Engineer: An aspartate in a loop of the target, a DUF3225 domain-containing protein from Paracoccaceae, lies against the heavy chain of our antibody Fv.

The target sequence is: MDGFDADAVAAEIGAAFEAYERALGANDIEALAGFFWDDPRSTRLGPEGGFYGHAQITAFRRARDVSDTARELFETRIVALTPDLGTATTEYRRLASGRRGAQSQVWMRRPEGWRIVSAHVSLQP

The starting binder is: VH: EVKLDETGGGLVQPGRPMKLSCVASGFDFGFLNINWVRQSPEKGLEWVAQIGTEFESSETYYSDSVKGRFTISRDDSKSSVYLQMNNLRAEDMGIYYCTSSYGNGTYWGQGTLVTVSA VL: DVVMTQTPLSLPVSLGDQASISCRSSQSLQVFGGIYLLHWYLQKPGQSPKLLIYKGSNRLSGVPDRFSGSGSGTDFTLKISRVEAEDLGVYFCSQSLRFPYTFGGGTKLEIK

Co-folded model of the target and the binder:
């Protein structure tokens, strides 16, 4: 394998993922936007459609109604692919409505810390 | 500035229908869940129904006390949510508010009074 | 359903007093990250409820710092450090963890 400590890198991504999930639960908009790579190539896809670039992702965070976004996570998997790249995937259930979904994130190590460069969220009917 | 404005309340006889409207302004309406909450002296504040965003299939949820009798709906082109209330009962009497969340706030309209009287 | 129990039902005070209102839920309101889906509202006469405190302890922008929320799990408290005339009215707690959303029965803060 690529000669790096995959368990240590996965632990770092896992800590960043948990910090992101705390910010999501708190609806800390500045923190949520700050987890995304500040670049026009960043993406967040979901039921609302696609948001391309950090500015659109931030605007989405400000506009979103979060009254049914509190959720429990299960089947969370953190995979380190290189010293600087990995994935975080999870399934979830919204607490109030009971609706299920899934989330995939690509995390990259940047000089400023770990950042989400691409994310996709789904919500079952 | 976020505003919600309810209309459609009034006097209605038991067993009859009534339709409430809620118009939202100062919001990006397409991103909002809208709730109806009612208030009476006997029962206090009671959540009635929610309708989700079009992006989430406009999913609807109801309290057990109104399920099967009330229908919540939305028209995003008019920034409006409606509550169709069928087979009204005395226990449905009260002030009906529409509510929504924006940022970390929750905003309420001024309410519309529904009186159910024989 | 999650039952919300508020005490006291009526809280007579003099202006400048400290006031404390309790809210208890029939099940834990905690979610991931130590967040509690418990909120406090004030309803003044002739008005709709207005949010004061969200998620246990967070003051909404524009709410004076004499209001504070605390608690965890099933047991929550709203405190007003020095009551002013504009604080009079009925206080409600609410939960947004599960449908149906539910509210406490209210606490009327009034002058002795």
């Amino acid at each position: 394998m690529d000669g790096f400590d995959a368990d240590a890198v996965a632990a770092e991504i896992g800590a960043a993922f948990e910090a992101y999930e705390r910010a999501l639960g708190a609806n800390d908009i500045e923190a949520l936007a700050g987890f995304f790579w500040d670049d026009p190539r960043s993406t967040r896809l979901g039921p609302e459609g696609g948001f391309y670039g950090h500015a659109q992702i931030t605007a989405f965070r400000r506009a979103r109604d979060v009254s049914d976004t509190a959720r429990e996570l299960f089947e969370t998997r953190i995979v380190a692919l290189t010293p600087d790249l990995g994935t975080a995937t999870t399934e979830y259930r919204r607490l109030a409505s009971g609706r299920r979904g899934a989330q995939s994130q690509v995390w990259m190590r940047r000089p400023e810390g770990w950042r989400i460069v691409s994310a996709h969220v789904s919500l079952q009917p | 500035e976020v505003k919600l404005d309810e209309t459609g309340g009034g006097l209605v006889q038991p067993g009859r229908p009534m339709k409430l409207s809620c118009v939202a302004s100062g919001f990006d309406f397409g991103f909002l869940n809208i709730n109806w909450v009612r208030q009476s002296p006997e029962k206090g504040l009671e959540w009635v129904a929610q309708i989700g965003t079009e992006f989430e299939s406009s999913e609807t949820y109801y309290s057990d006390s109104v399920k099967g009798r009330f229908t919540i709906s939305r028209d995003d082109s008019k920034s409006s949510v409606y509550l169709q209330m069928n087979n009204l009962r005395a226990e449905d009497m009260g002030i009906y508010y529409c509510t929504s969340s924006y940022g970390n706030g929750t905003y309420w309209g001024q309410g519309t009074l529904v009186t159910v009287s024989a | 359903d999650v039952v919300m129990t508020q005490t006291p039902l009526s809280l007579p005070v003099s202006l400048g007093d400290q006031a404390s209102i309790s809210c208890r839920s029939s099940q834990s309101l905690q979610v991931f990250g130590g967040i509690y889906l418990l909120h406090w509202y004030l309803q003044k006469p002739g008005q709709s409820p207005k949010l004061l405190i969200y998620k246990g302890s967070n003051r909404l922008s524009g709410v004076p710092d004499r209001f504070s929320g605390s608690g965890s799990g099933t047991d929550f408290t709203l405190k007003i450090s020095r009551v002013e005339a504009e604080d009079l009215g009925v206080y409600f707690c609410s939960q947004s963890l599960r449908f149906p959303y539910t509210f406490g029965g209210g606490t009327k803060l009034e002058i002795k």

Analyst: That is Asp65. Binder residues carry a VH or VL label, and the rest are the target's. Numbering is sequential along each chain, without an antibody scheme. Every structure and binding outcome here is computed rather than measured. Each variant is compared with the parent, the best design so far.

Engineer: What is the verdict on VH Phe31Pro with VH Phe55Leu?

Analyst: Detrimental, by prediction, so the parent stays. VH Phe31 nestles against Glu48, Phe51, Phe60 and Ala63 and shares a backbone hydrogen bond with Asp65, whereas proline only grazes Asp65. VH Leu55 keeps Glu48 but loses Pro47. New contacts elsewhere with Arg64 and Arg99 apparently cannot compensate.

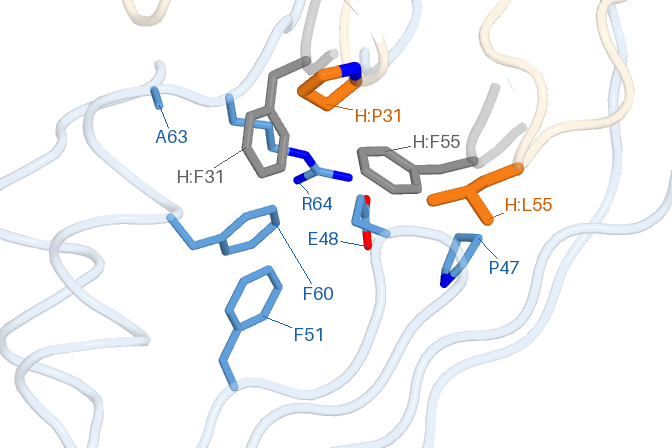
VH Phe31Pro and VH Phe55Leu, with old side chains gray, new ones orange, and target residues including Pro47, Glu48, Phe51 and Phe60 blue. Dashes in these pictures mark polar contacts in a single prediction; the text counts only contacts that most of the models share.

Engineer: Explain what VH Phe55Ile with VL Phe99Thr does to binding.

Analyst: It severely impairs predicted binding. In the parent, VH Phe55 rests on Pro47 and Glu48, and VL Phe99 on Ala96 and Ser97. Losing both rings may remove too much packing, but the variant cannot be placed reliably, so its contacts are unknown.

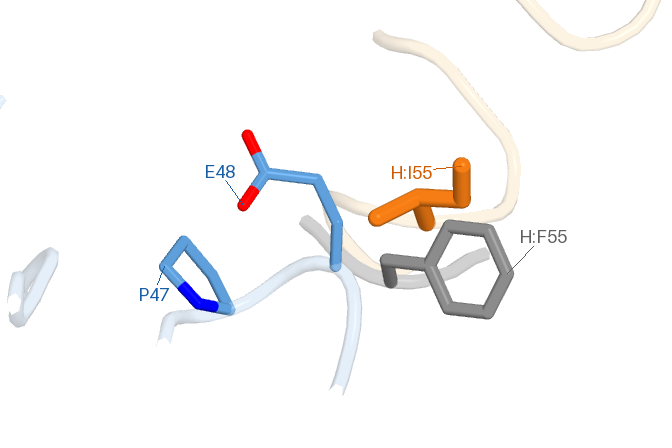
VH Phe55Ile beside target Pro47 and Glu48.

Engineer: Is VL Tyr101His bad news for binding?

Analyst: No, neither good nor bad in the predictions, and the parent stays. The tyrosine hydrogen-bonds to the Ser67 backbone, which the shorter histidine hardly reaches. That bond seems dispensable.

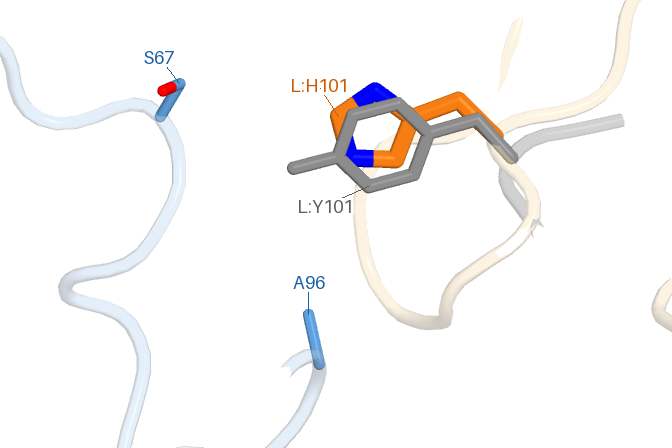
VL Tyr101His with target Ser67 and Ala96.

Engineer: Is binding enhanced by VL Val31Ile?

Analyst: Yes, predicted binding is enhanced, and this becomes the parent. Valine in this CDR-L1 position packs against Leu95, while isoleucine also reaches Gly25 and Ala70. Its extra carbon probably fills spare room among these nonpolar residues.

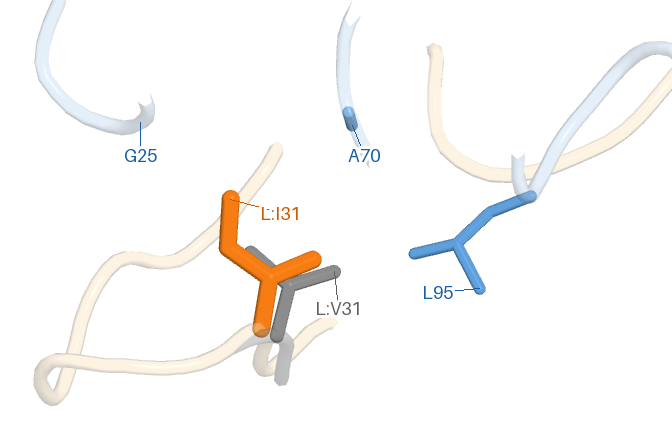
VL Val31Ile among target Gly25, Ala70 and Leu95.

Engineer: Does VH Leu32Phe with VL Ile35Met improve binding, or is it a liability?

Analyst: It's a predicted liability. VH Phe32 presses on Ala63, Arg64 and Asp65, where leucine makes little contact, but neighbouring VH Phe31 loses Phe60, Ala63 and its Asp65 bond. VL Met35 keeps Ala26 and gives up Gly25. The new ring may displace its neighbour, though either change could contribute.

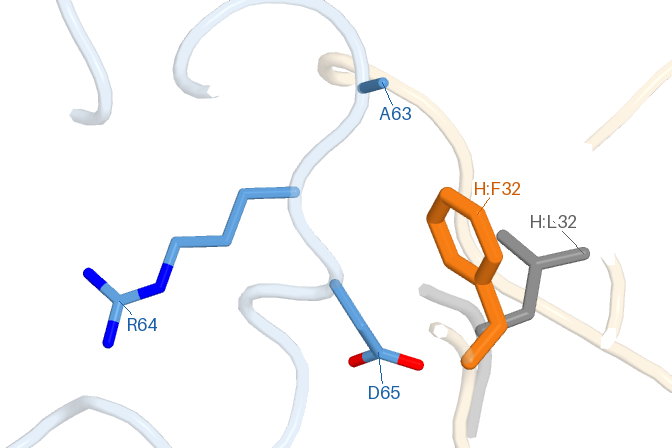
VH Leu32Phe beside target Ala63, Arg64 and Asp65.

Engineer: True or false: VH Asn104His with VL Tyr101Ser would boost affinity.

Analyst: False; expected affinity drops sharply. Both replaced side chains form hydrogen bonds in the parent, VH Asn104 with Asn27 and VL Tyr101 with Ser67. No dependable structure of the complex emerges to show what either replacement does.

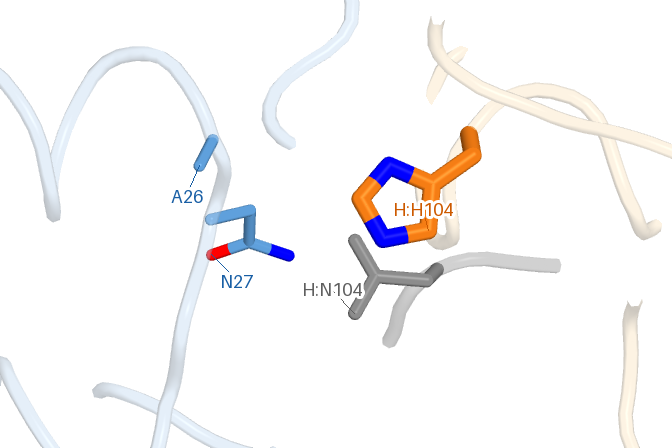
VH Asn104His, laid onto the parent's pose, near target Ala26 and Asn27.

Engineer: Verdict on VH Phe31Tyr with VL Phe99Ile?

Analyst: Strongly detrimental, as modelled, with no trustworthy placement on the target. The added hydroxyl might fit poorly near Phe51 and Phe60, or isoleucine might cover Ala96 and Ser97 less well than a flat ring. The pair leaves this unresolved.

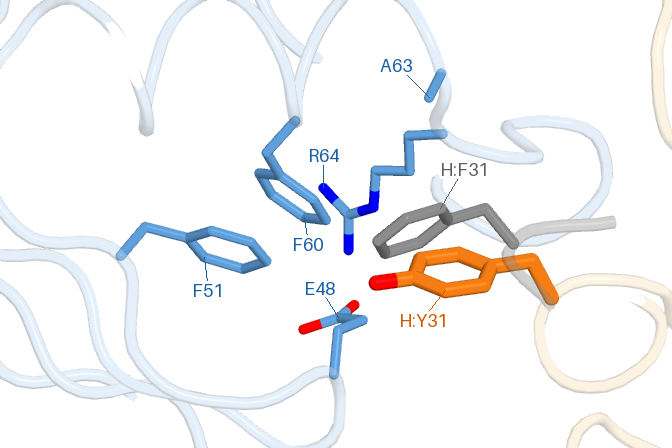
VH Phe31Tyr with target Glu48, Phe51, Phe60 and Ala63.

Engineer: Explain what VH Ser100Trp with VL Gly33Phe does.

Analyst: It leaves predicted binding about unchanged, and neither is kept. VH Ser100 hydrogen-bonds to Asp65, whereas tryptophan finds no lasting contact. VL Phe33 turns a faint touch on Arg22 into a backbone hydrogen bond. Nearby, VL Phe32 trades Glu18 for Gly25, and VL Ile35 gains Arg22. Gains and losses may cancel.

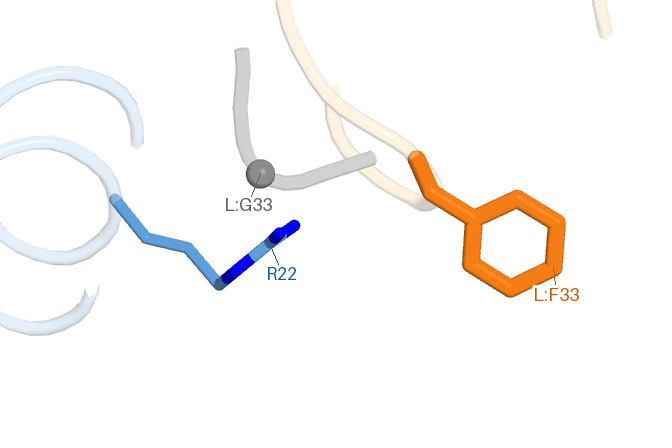
VL Gly33Phe beside target Arg22, with the parent laid onto the variant's pose.

Engineer: Is VH Asn104Val bad news?

Analyst: Yes, very bad news for predicted binding. This CDR-H3 asparagine lies against Asn27 and hydrogen-bonds to both its backbone and its side chain. Valine only brushes Asn27, and VL Phe32 also loses Arg22. With no amide to offer, valine probably removes a polar anchor.

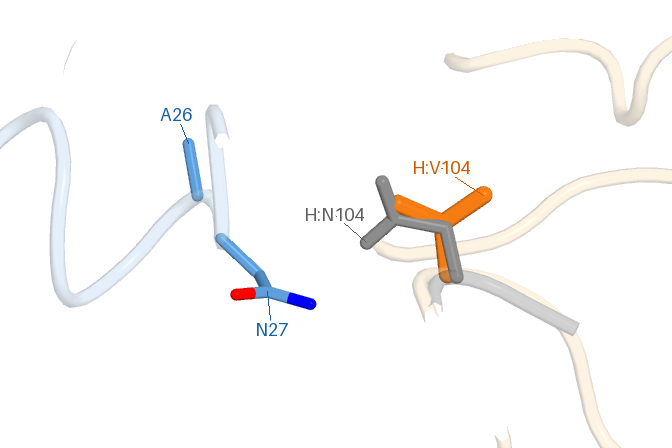
VH Asn104Val near target Ala26 and Asn27.

Engineer: Is binding enhanced by VH Phe31Asp with VH Gly103Leu?

Analyst: No, it is predicted to be greatly diminished, and the variant's position on the target is uncertain. Aspartate would put negative charge near Glu48 and the aromatic patch. Leucine might crowd the loop where the VH Gly103 backbone bonds to Asn27. Either could be responsible.

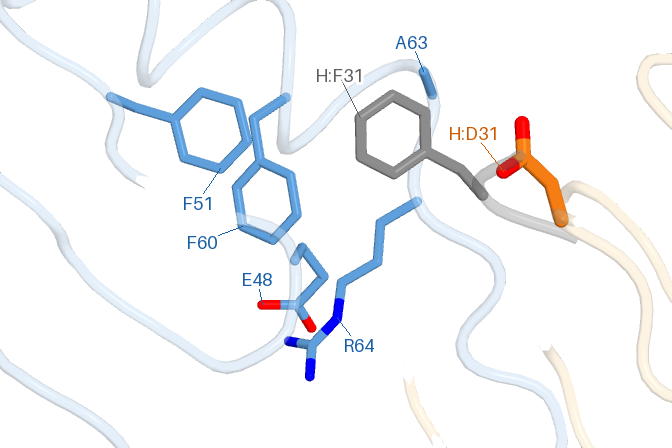
VH Phe31Asp with target Glu48, Phe51, Phe60 and Ala63.

Engineer: Does VH Leu32Ile improve binding, or is it a liability?

Analyst: It improves computed binding and joins the parent. Leucine only skims Ala63 and Asp65, whereas isoleucine settles against Asp65, and VH Gln50 gains a hydrogen bond to Ser67. Branching nearer the backbone seems to tighten the fit without phenylalanine's bulk.

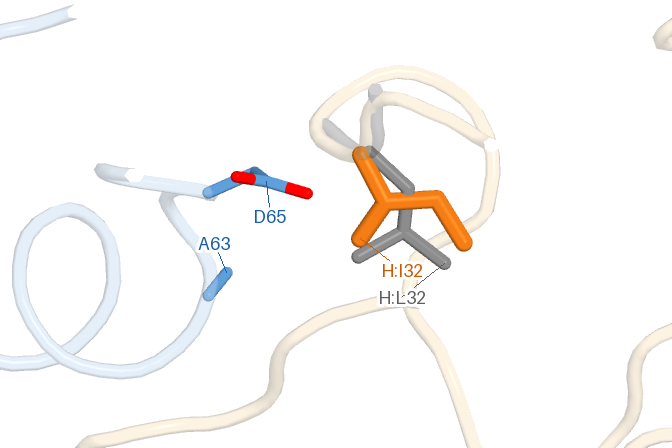
VH Leu32Ile beside target Ala63 and Asp65.

Engineer: True or false: VH Phe31Met would boost affinity.

Analyst: False; predicted affinity stays about level, so phenylalanine remains. Methionine preserves the packing against Glu48, Phe51, Phe60 and Ala63 and the backbone bond to Asp65. This suggests that a large hydrophobic side chain suffices, even without a ring.

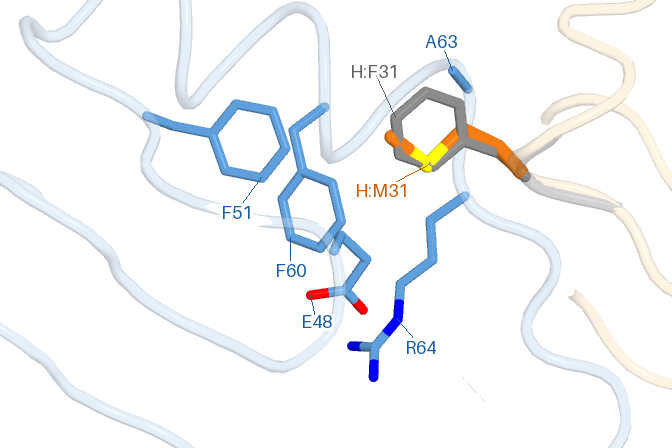
VH Phe31Met with target Glu48, Phe51, Phe60 and Ala63.

Engineer: Verdict on VH Phe55Gly with VL Leu97Arg?

Analyst: Beneficial, by prediction, and both carry forward. VH Gly55 gives up the ring's packing on Pro47 and Glu48, leaving only a slight touch on Pro47. VL Arg97, like leucine, lies against Leu95 and shares a backbone bond with Ala96. VH Gln50 loses its Ser67 bond, and VL Phe32 loses Glu18. These contacts don't explain the gain, and neither change can be credited alone.

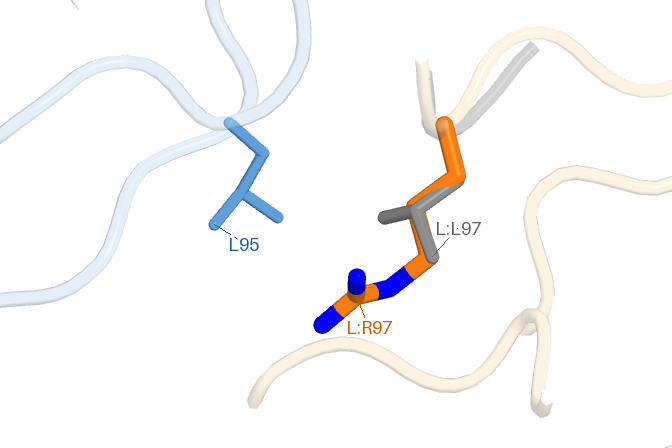
VL Leu97Arg beside target Leu95.

Engineer: Explain what VL Phe32His does to binding.

Analyst: It leaves modelled binding essentially unchanged, and the parent stays. Phenylalanine leans on the helical residues Glu21 and Arg22, while histidine just grazes Glu21 and Arg71. That packing appears to contribute little.

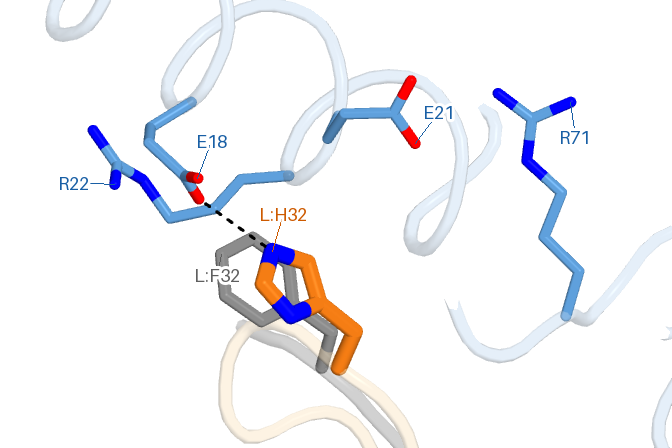
VL Phe32His near target Glu18, Glu21, Arg22 and Arg71.

Engineer: Which design is best overall?

Analyst: The one combining VH Leu32Ile, VH Phe55Gly, VL Val31Ile and VL Leu97Arg. It is predicted to bind far better than the starting design, with a confidently modelled interface.

Its sequence is: VH: EVKLDETGGGLVQPGRPMKLSCVASGFDFGFININWVRQSPEKGLEWVAQIGTEGESSETYYSDSVKGRFTISRDDSKSSVYLQMNNLRAEDMGIYYCTSSYGNGTYWGQGTLVTVSA VL: DVVMTQTPLSLPVSLGDQASISCRSSQSLQIFGGIYLLHWYLQKPGQSPKLLIYKGSNRLSGVPDRFSGSGSGTDFTLKISRVEAEDLGVYFCSQSRRFPYTFGGGTKLEIK

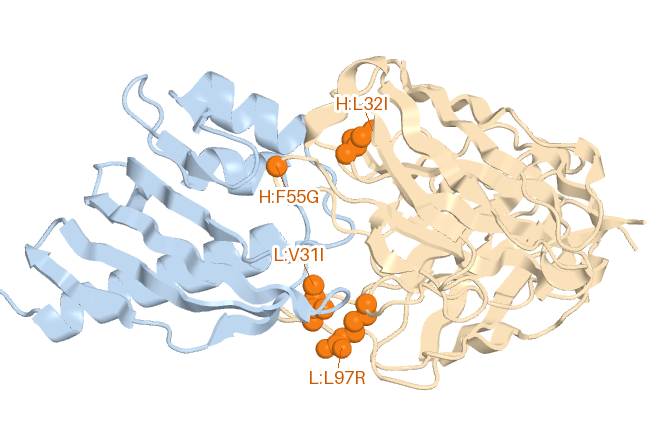
The whole final complex, with the target pale blue, the binder pale orange, and side chains that differ from the start as orange spheres.

Engineer: What does this target want from a binder?

Analyst: The predictions favor a large hydrophobic side chain, phenylalanine or methionine, at VH position 31 against Phe51 and Phe60, and the amide of VH Asn104 paired with Asn27. They also favor isoleucine at VH position 32, against Asp65, and at VL position 31, among Gly25, Ala70 and Leu95. VH Gly55 and VL Arg97 are supported only as a pair.

VH Asn33 bonds to Asp65 and Ser67, and VH Glu56 forms a salt bridge with Arg94, though no variant tests either. VL Phe99, over Ala96 and Ser97, looks worth keeping, since both variants replacing it fare far worse, albeit each with a second change.

The clearest thing to avoid is valine in place of VH Asn104. On the weaker evidence of paired changes, the predictions also disfavor proline, aspartate or tyrosine at VH position 31, and a bulky ring beside it at VH position 32.